Side-chain substitutions in a minibinder against a DUF3168 protein

The target was a DUF3168 domain-containing protein from Bacteroidales.

Target sequence: MEHLFNIIQTAIAEGMPGLTLVDEDYGQLQTNEETYPVTFPCVLIGVQGIDWQTITDDYQRGTATIVTKLCIDCYDDTHYTSGTADKVSERIGQFKQLHDIVRLLESDNATPLERTSSRWYSLPGAIKVYESTYECMIDEEPA

Starting minibinder: QSPQERLKSLYIRLENMLLAQDAQESGAPAGGEGEGRMTEAEANATPASIAELYRQIAEELRRQQ

Predicted structure:
């Protein structure tokens, strides 16, 4: 799992050089203070867990769930001017670019990441978050 | 409803429709939950309904000049 995380983090950082931060999700957005311990725009990557199934005595298969969060400071959009439509399109373009990077990723022991859902929401301080949930299968064999 | 509230509502609708269209093209389920629930019309966005929304935004901006 750590290897897959490093592959995802590196691919996002290289494919989206405009991001100021690509980090593990430690709950940085879970605060009441409107000041978040991140710089924007950023991507946060969370591993939600692995659900293991025993296929045989010598073989386990896991379903890994990974969440990516694209976080963008949208303070300039609070005035809803003629430029706001372009800003909306730019954020959506970044979200699509992030997906195009992540959906191509795999490793020696993991299937390609498949998006199972997406959602988007706002946080206090005019922050927009664009979230995708991915699943892949991980095979584990005895050493 | 104030002019700024009307524009805000239109831009939220635009975001929902563009993101729903992207989800349809990729075949993944989508849910826009943060700024209010996405309406059925927004979830079923088409190029025609998006074009109409851009027209409504342009009209609202002209009204406010």
């Amino acid at each position: 799992m750590e290897h897959l995380f490093n592959i995802i983090q590196t691919a996002i950082a290289e494919g989206m050089p405009g991001l100021t931060l690509v980090d593990e999700d430690y709950g940085q957005l879970q605060t009441n203070e409107e000041t978040y311990p991140v710089t924007f725009p950023c991507v946060l990557i969370g591993v939600q867990g692995i659900d293991w199934q025993t296929i045989t005595d010598d073989y386990q298969r896991g379903t890994a769930t990974i969440v990516t969060k694209l976080c963008i400071d949208c303070y300039d959009d609070t005035h809803y001017t003629s430029g706001t439509a372009d800003k909306v399109s730019e954020r959506i373009g970044q979200f699509k670019q992030l997906h195009d990077i992540v959906r191509l990723l795999e490793s020696d022991n993991a299937t390609p990441l498949e998006r199972t859902s997406s959602r988007w929401y706002s946080l206090p301080g005019a922050i927009k978050v664009y979230e995708s949930t991915y699943e892949c299968m991980i095979d584990e064999e005895p050493a | 409803q104030s002019p700024q509230e009307r524009l805000k509502s239109l831009y939220i609708r635009l975001e929902n429709m563009l993101l729903a269209q992207d989800a349809q093209e990729s075949g993944a389920p989508a849910g826009g939950e943060g700024e209010g629930r996405m309406t059925e019309a927004e979830a079923n966005a088409t190029p025609a309904s998006i074009a109409e929304l851009y027209r409504q935004i342009a009209e609202e901006l002209r009204r406010q000049q």

All structures and outcomes described here were predicted by computation, and none was measured in an experiment.

The first step, E25→W in the binder's first helix, was predicted to be neutral. Neither glutamate nor tryptophan made a lasting contact with the target, so the large ring apparently added nothing to the interface. The starting design remained the current lead.

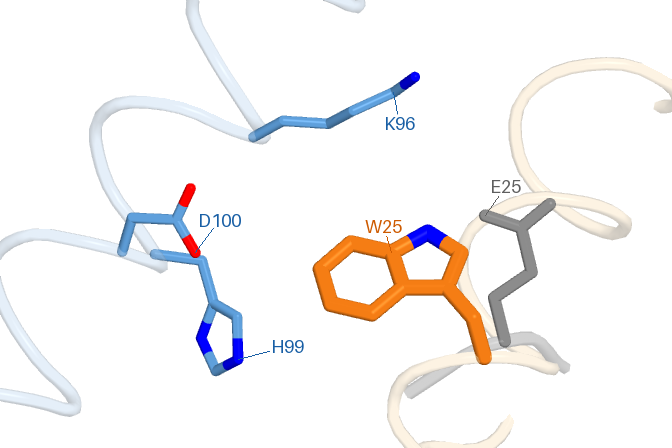
E25→W near target K96, H99 and D100, with the old side chain in gray, the new one in orange and target residues in blue. Dashes in these pictures mark polar contacts in a single prediction; some don't hold up in repeat predictions, and the text doesn't count them.

G34→A, in a binder loop, left the ranking about where it was. Glycine had only grazed target W120, whereas alanine rested against it, and elsewhere binder P29 lost its contact with target T116. The gain and the loss may have offset each other, and the substitution was not kept.

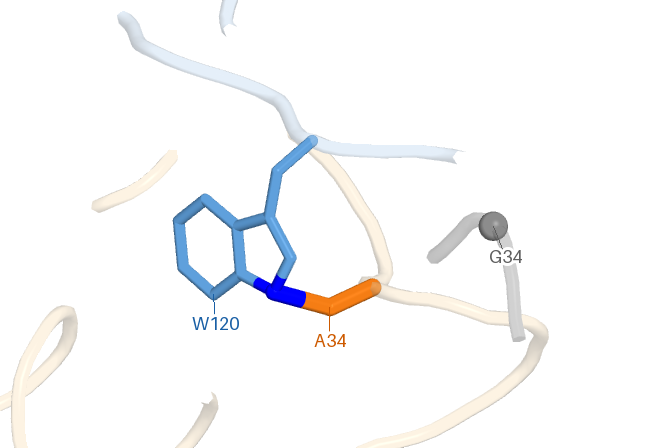
G34→A beside target W120, with the old binder superimposed on the new pose.

E15→F, in the first helix, gave a far poorer predicted binder. The glutamate had formed salt bridges with target R91 and K128, hydrogen-bonded to Y130, and lain against V88 and Y130. The variant could not be placed reliably on the target. Phenylalanine offers nonpolar surface but cannot replace a carboxylate between two basic side chains, which probably accounted for the loss.

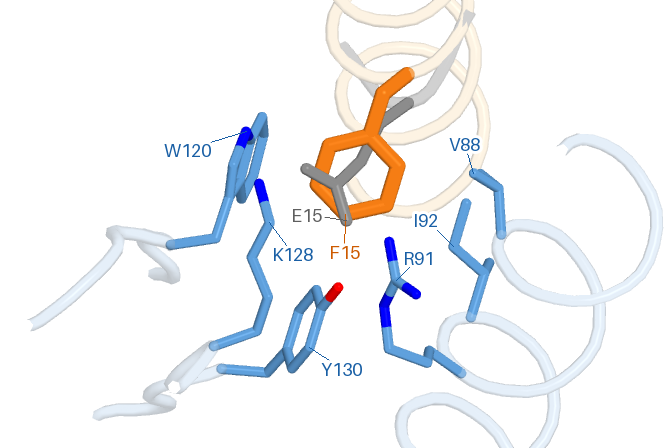
E15→F overlaid on the earlier design's pose, among target V88, R91, I92, W120, K128 and Y130.

With E25→Q, predicted binding was essentially unchanged. Glutamine, like glutamate and tryptophan before it, found no consistent partner on the target. In this background, position 25 appeared indifferent to both added bulk and loss of charge.

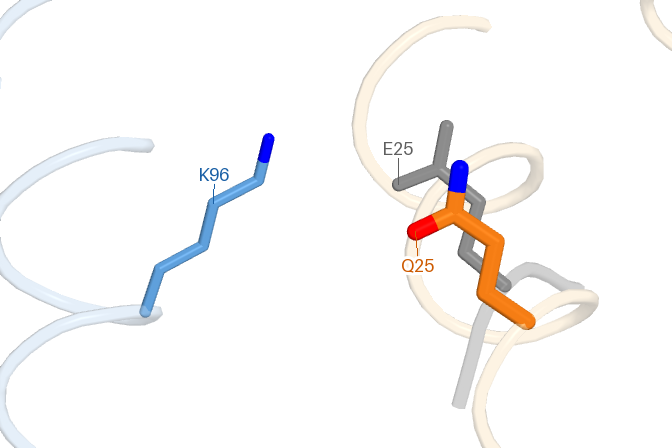
E25→Q shown with target K96.

D22→A, also in the first helix, was expected to reduce affinity. The aspartate had lain against target K96 and formed a salt bridge with it, while the alanine variant had no well-defined binding mode. A methyl group has neither the reach nor the charge to pair with lysine, a plausible reason for the decline.

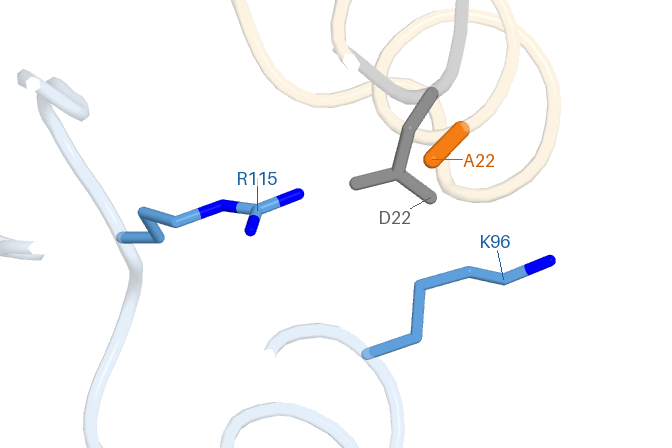
D22→A with target K96 and R115.

The variant carrying A20→G ranked lower than the current lead. This alanine made only glancing contact with target W120, so the contacts explained little, and the variant's placement was uncertain. Glycine favors helices much less than alanine does and may have destabilized the first helix, which carried much of the interface.

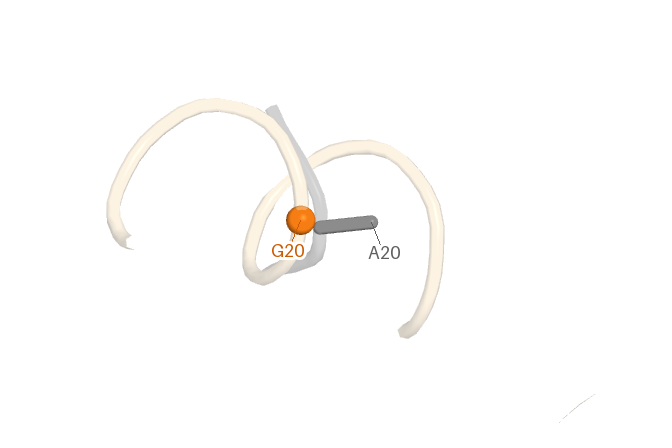
A20→G, with no target residue near enough to be drawn.

K8→I, toward the start of the same helix, was predicted to be deleterious. Lysine had leaned on target Y80, and no dependable complex emerged with isoleucine. A long, flexible side chain may fit along that ring better than a shorter, branched one, even though the latter is more hydrophobic.

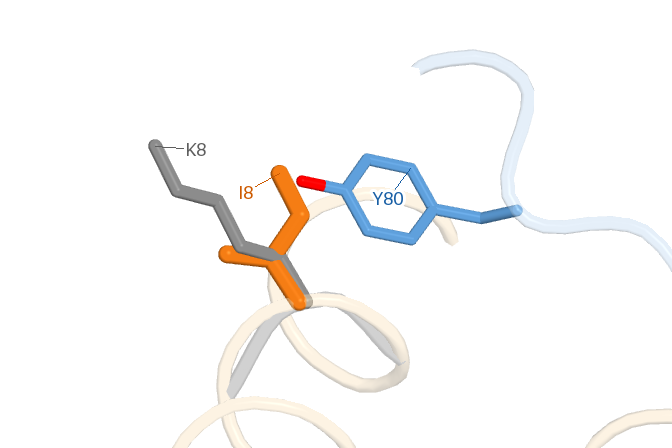
K8→I next to target Y80.

After the loop substitution M38→F, the design was predicted to bind more weakly. Methionine had been one of several binder residues gathered around target W120. The variant's position on the target was unresolved, but a rigid phenyl ring may have been unable to adapt to that shared space as methionine did.

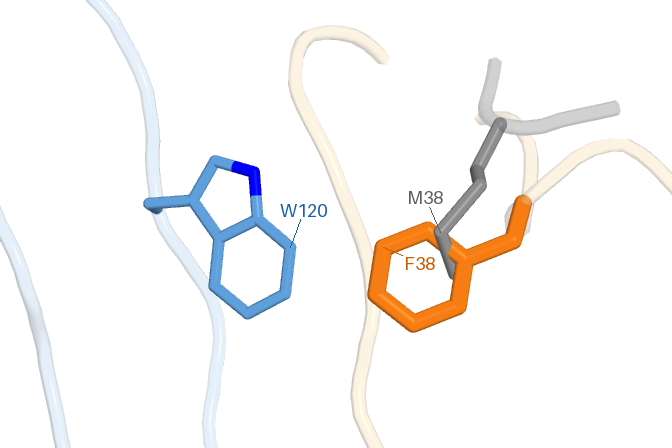
M38→F alongside target W120.

G32→W, in the binder's strand, ranked about level with the current lead. Where glycine had merely brushed target W120, tryptophan lay across R115, S118 and W120. Binder Q4 also gained a hydrogen bond to the backbone of target T78, and binder E15 and P29 met target W120 and R115, respectively. The added contacts brought no clear advantage, for reasons the structure did not reveal, and glycine was retained.

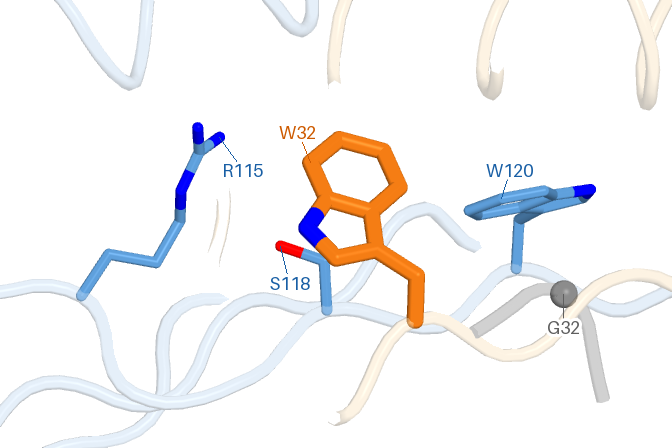
G32→W with target R115, S118 and W120, the old binder superimposed on the new pose.

G34→S was predicted to be neutral. Serine skimmed target W120 and Y121, much as glycine had skimmed W120, and its hydroxyl made no hydrogen bond to the target. Neither small replacement at this position had displaced the starting design.

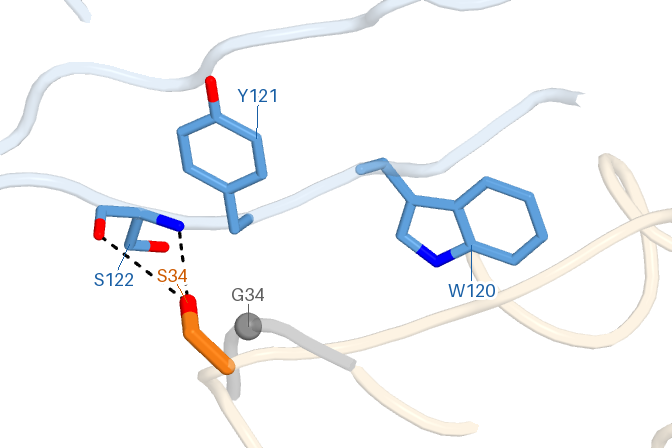
G34→S near target W120, Y121 and S122.

Y11→H, in the first helix, produced a better predicted binder, which became the current lead. Histidine kept the contacts with target Y80, T84 and A85 but gave up tyrosine's hydrogen bond to the backbone of T81. Binder L18 now touched target S89, and binder Y54 reached target A85. Meanwhile binder D22 lost its salt bridge to target K96, and binder P29 its contact with target T116. The smaller ring may have let the helices settle more favorably on the target. The result also suggested that the value of D22 did not rest on that one salt bridge.

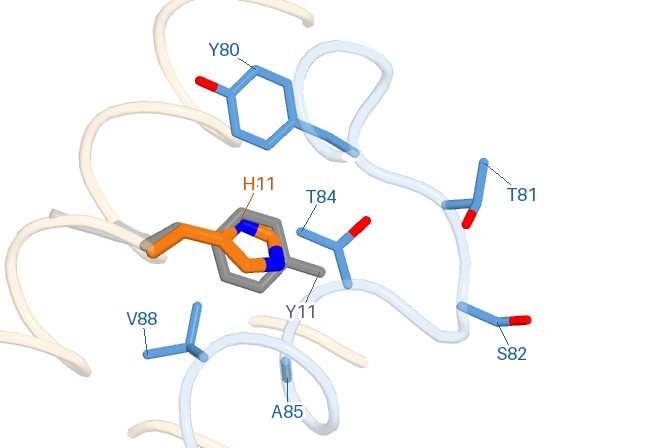
Y11→H among target Y80, T81, S82, T84, A85 and V88.

G36→N, made in a loop of the H11 design, was expected to enhance affinity greatly and was carried forward. Glycine had scarcely reached target W120. Asparagine rested against that ring and hydrogen-bonded to target S122 and K128. Its short amide can both donate and accept hydrogen bonds, and it probably anchored the loop to these polar strand residues. Asparagine also tolerates some backbone shapes typical of glycine, which may have eased the exchange.

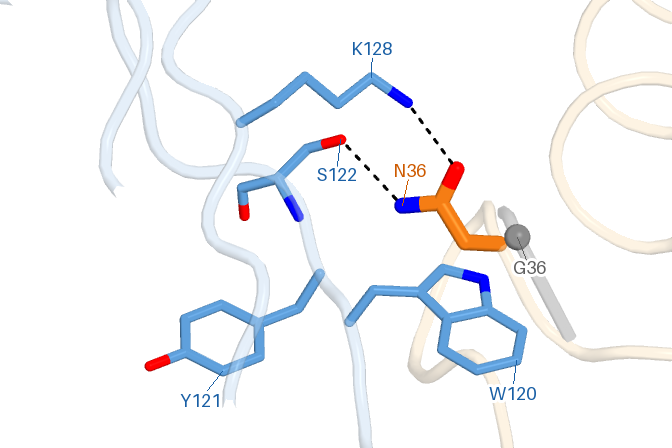
G36→N with target W120, Y121, S122 and K128.

A30→R, in the binder's strand, ranked far below the current lead. Both alanine and arginine contacted target W120, and the differences lay elsewhere. Binder D22 gained contact with target K96 but lost a backbone hydrogen bond with target R115. A salt bridge that binder E25 had by then formed with target K96 disappeared, as did the contact between binder A28 and target T116. The long, charged side chain may have disturbed the neighboring interface, although these shifts did not clearly explain so large a drop.

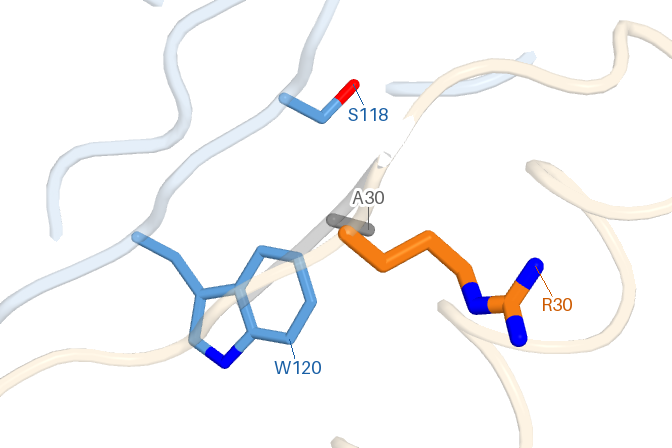
A30→R beside target S118 and W120.

The E15→W variant was predicted to bind far more weakly. In the current lead, glutamate still paired with target R91 and K128, hydrogen-bonded to Y130, and touched V88, I92 and Y130. Tryptophan yielded no trustworthy bound arrangement. Two aromatic replacements had now fared similarly, suggesting that nonpolar bulk could not make up for the lost charge and hydrogen bonding.

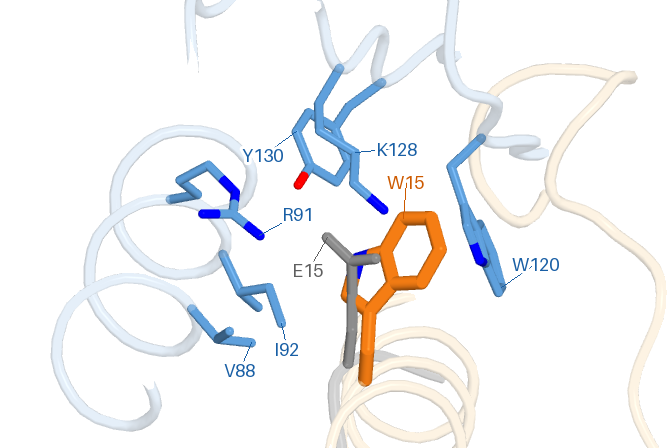
E15→W overlaid on the earlier design's pose, with target V88, R91, I92, W120, K128 and Y130.

At the adjacent helix position, N16→D was predicted to be strongly deleterious. Asparagine had hydrogen-bonded to target W120, and the variant's contacts could not be assigned with confidence. Aspartate is nearly the same shape, but its side chain is charged and cannot donate a hydrogen bond. Either the missing donor or the cost of shielding a charge from water could have been responsible.

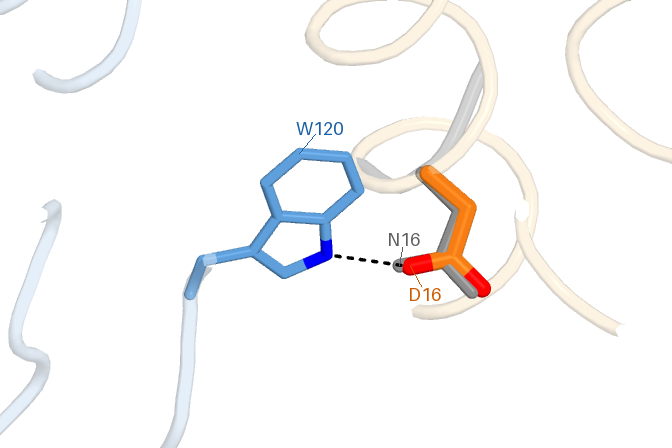
N16→D next to target W120.

A28→I, in the loop leading into the binder's strand, ranked higher and joined H11 and N36 in the current lead. Isoleucine kept alanine's contacts with target R115 and T116 and extended to S117, which binder P29 now touched as well. Binder D22 gained contact with target K96 and lost the backbone hydrogen bond with target R115, while binder E25 lost its salt bridge to K96. The larger side chain probably covered the target strand more fully. The same shifts at D22 and E25 had accompanied A30→R, so they were unlikely to have decided either outcome.

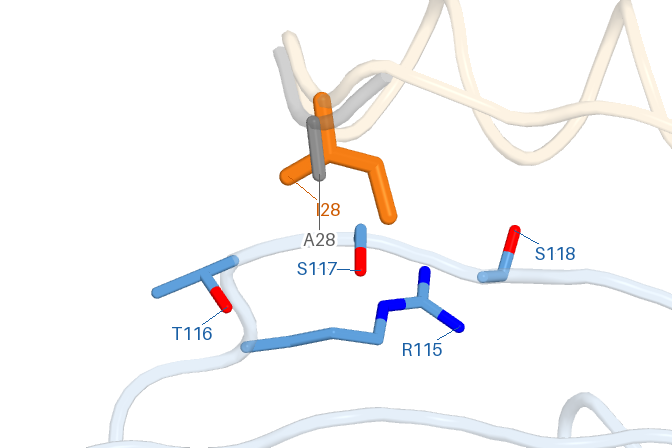
A28→I along target R115, T116, S117 and S118.

L61→I, in the third helix, made no appreciable difference to predicted affinity. Leucine had sat against target T81 and S82, whereas isoleucine only lightly met Y80, T81 and S82. Close contact with this target loop seemed to matter little at position 61, and leucine stayed.

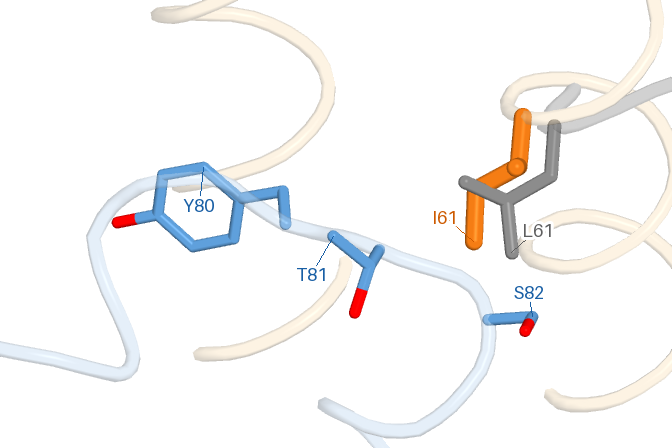
L61→I near target Y80, T81 and S82.

The best design of the series carried Y11→H + A28→I + G36→N. It was a far better predicted binder than the starting design, and its interface was modelled with confidence.

Final sequence: QSPQERLKSLHIRLENMLLAQDAQESGIPAGGEGENRMTEAEANATPASIAELYRQIAEELRRQQ

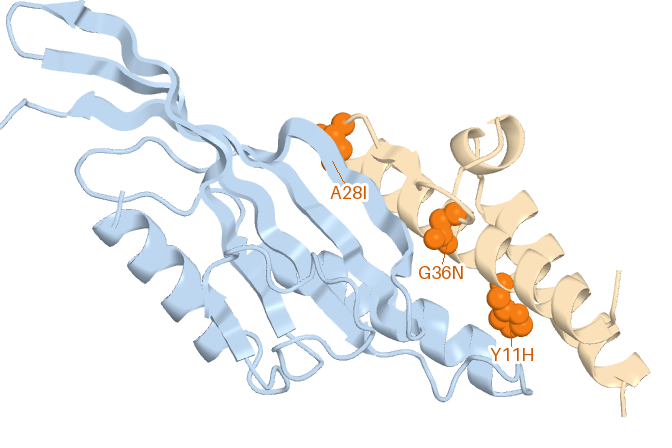
The whole final complex, with the target in pale blue, the binder in pale orange and the side chains from Y11→H + A28→I + G36→N as orange spheres.

Overall, the predictions favored a binder that laid one helix along the target's helical surface and set a strand and its flanking loops against the target strand around W120. On the binder helix, they favored glutamate at 15 to pair with target R91 and K128, a neutral amide at 16 for target W120, and aspartate at 22 near target K96 and R115. Beside target Y80, histidine was preferred to tyrosine at 11 and lysine to isoleucine at 8. Binder L14, L18 and L19 covered a nonpolar patch including target A85, V88, I92 and F95, although these leucines were never varied.

Along the target strand, the predictions favored isoleucine at binder position 28, a small alanine at 30, a flexible methionine at 38 and, especially, asparagine at 36 to engage target W120, S122 and K128. Backbone hydrogen bonds from binder P29, G31 and E33 to target S118 and W120 completed this edge. The changes to avoid were aromatic rings at 15 or 38, aspartate at 16, glycine at 20, truncation at 22 and arginine at 30. The substitutions tried at 25, 32, 34 and 61 offered no predicted benefit, even where they added contacts.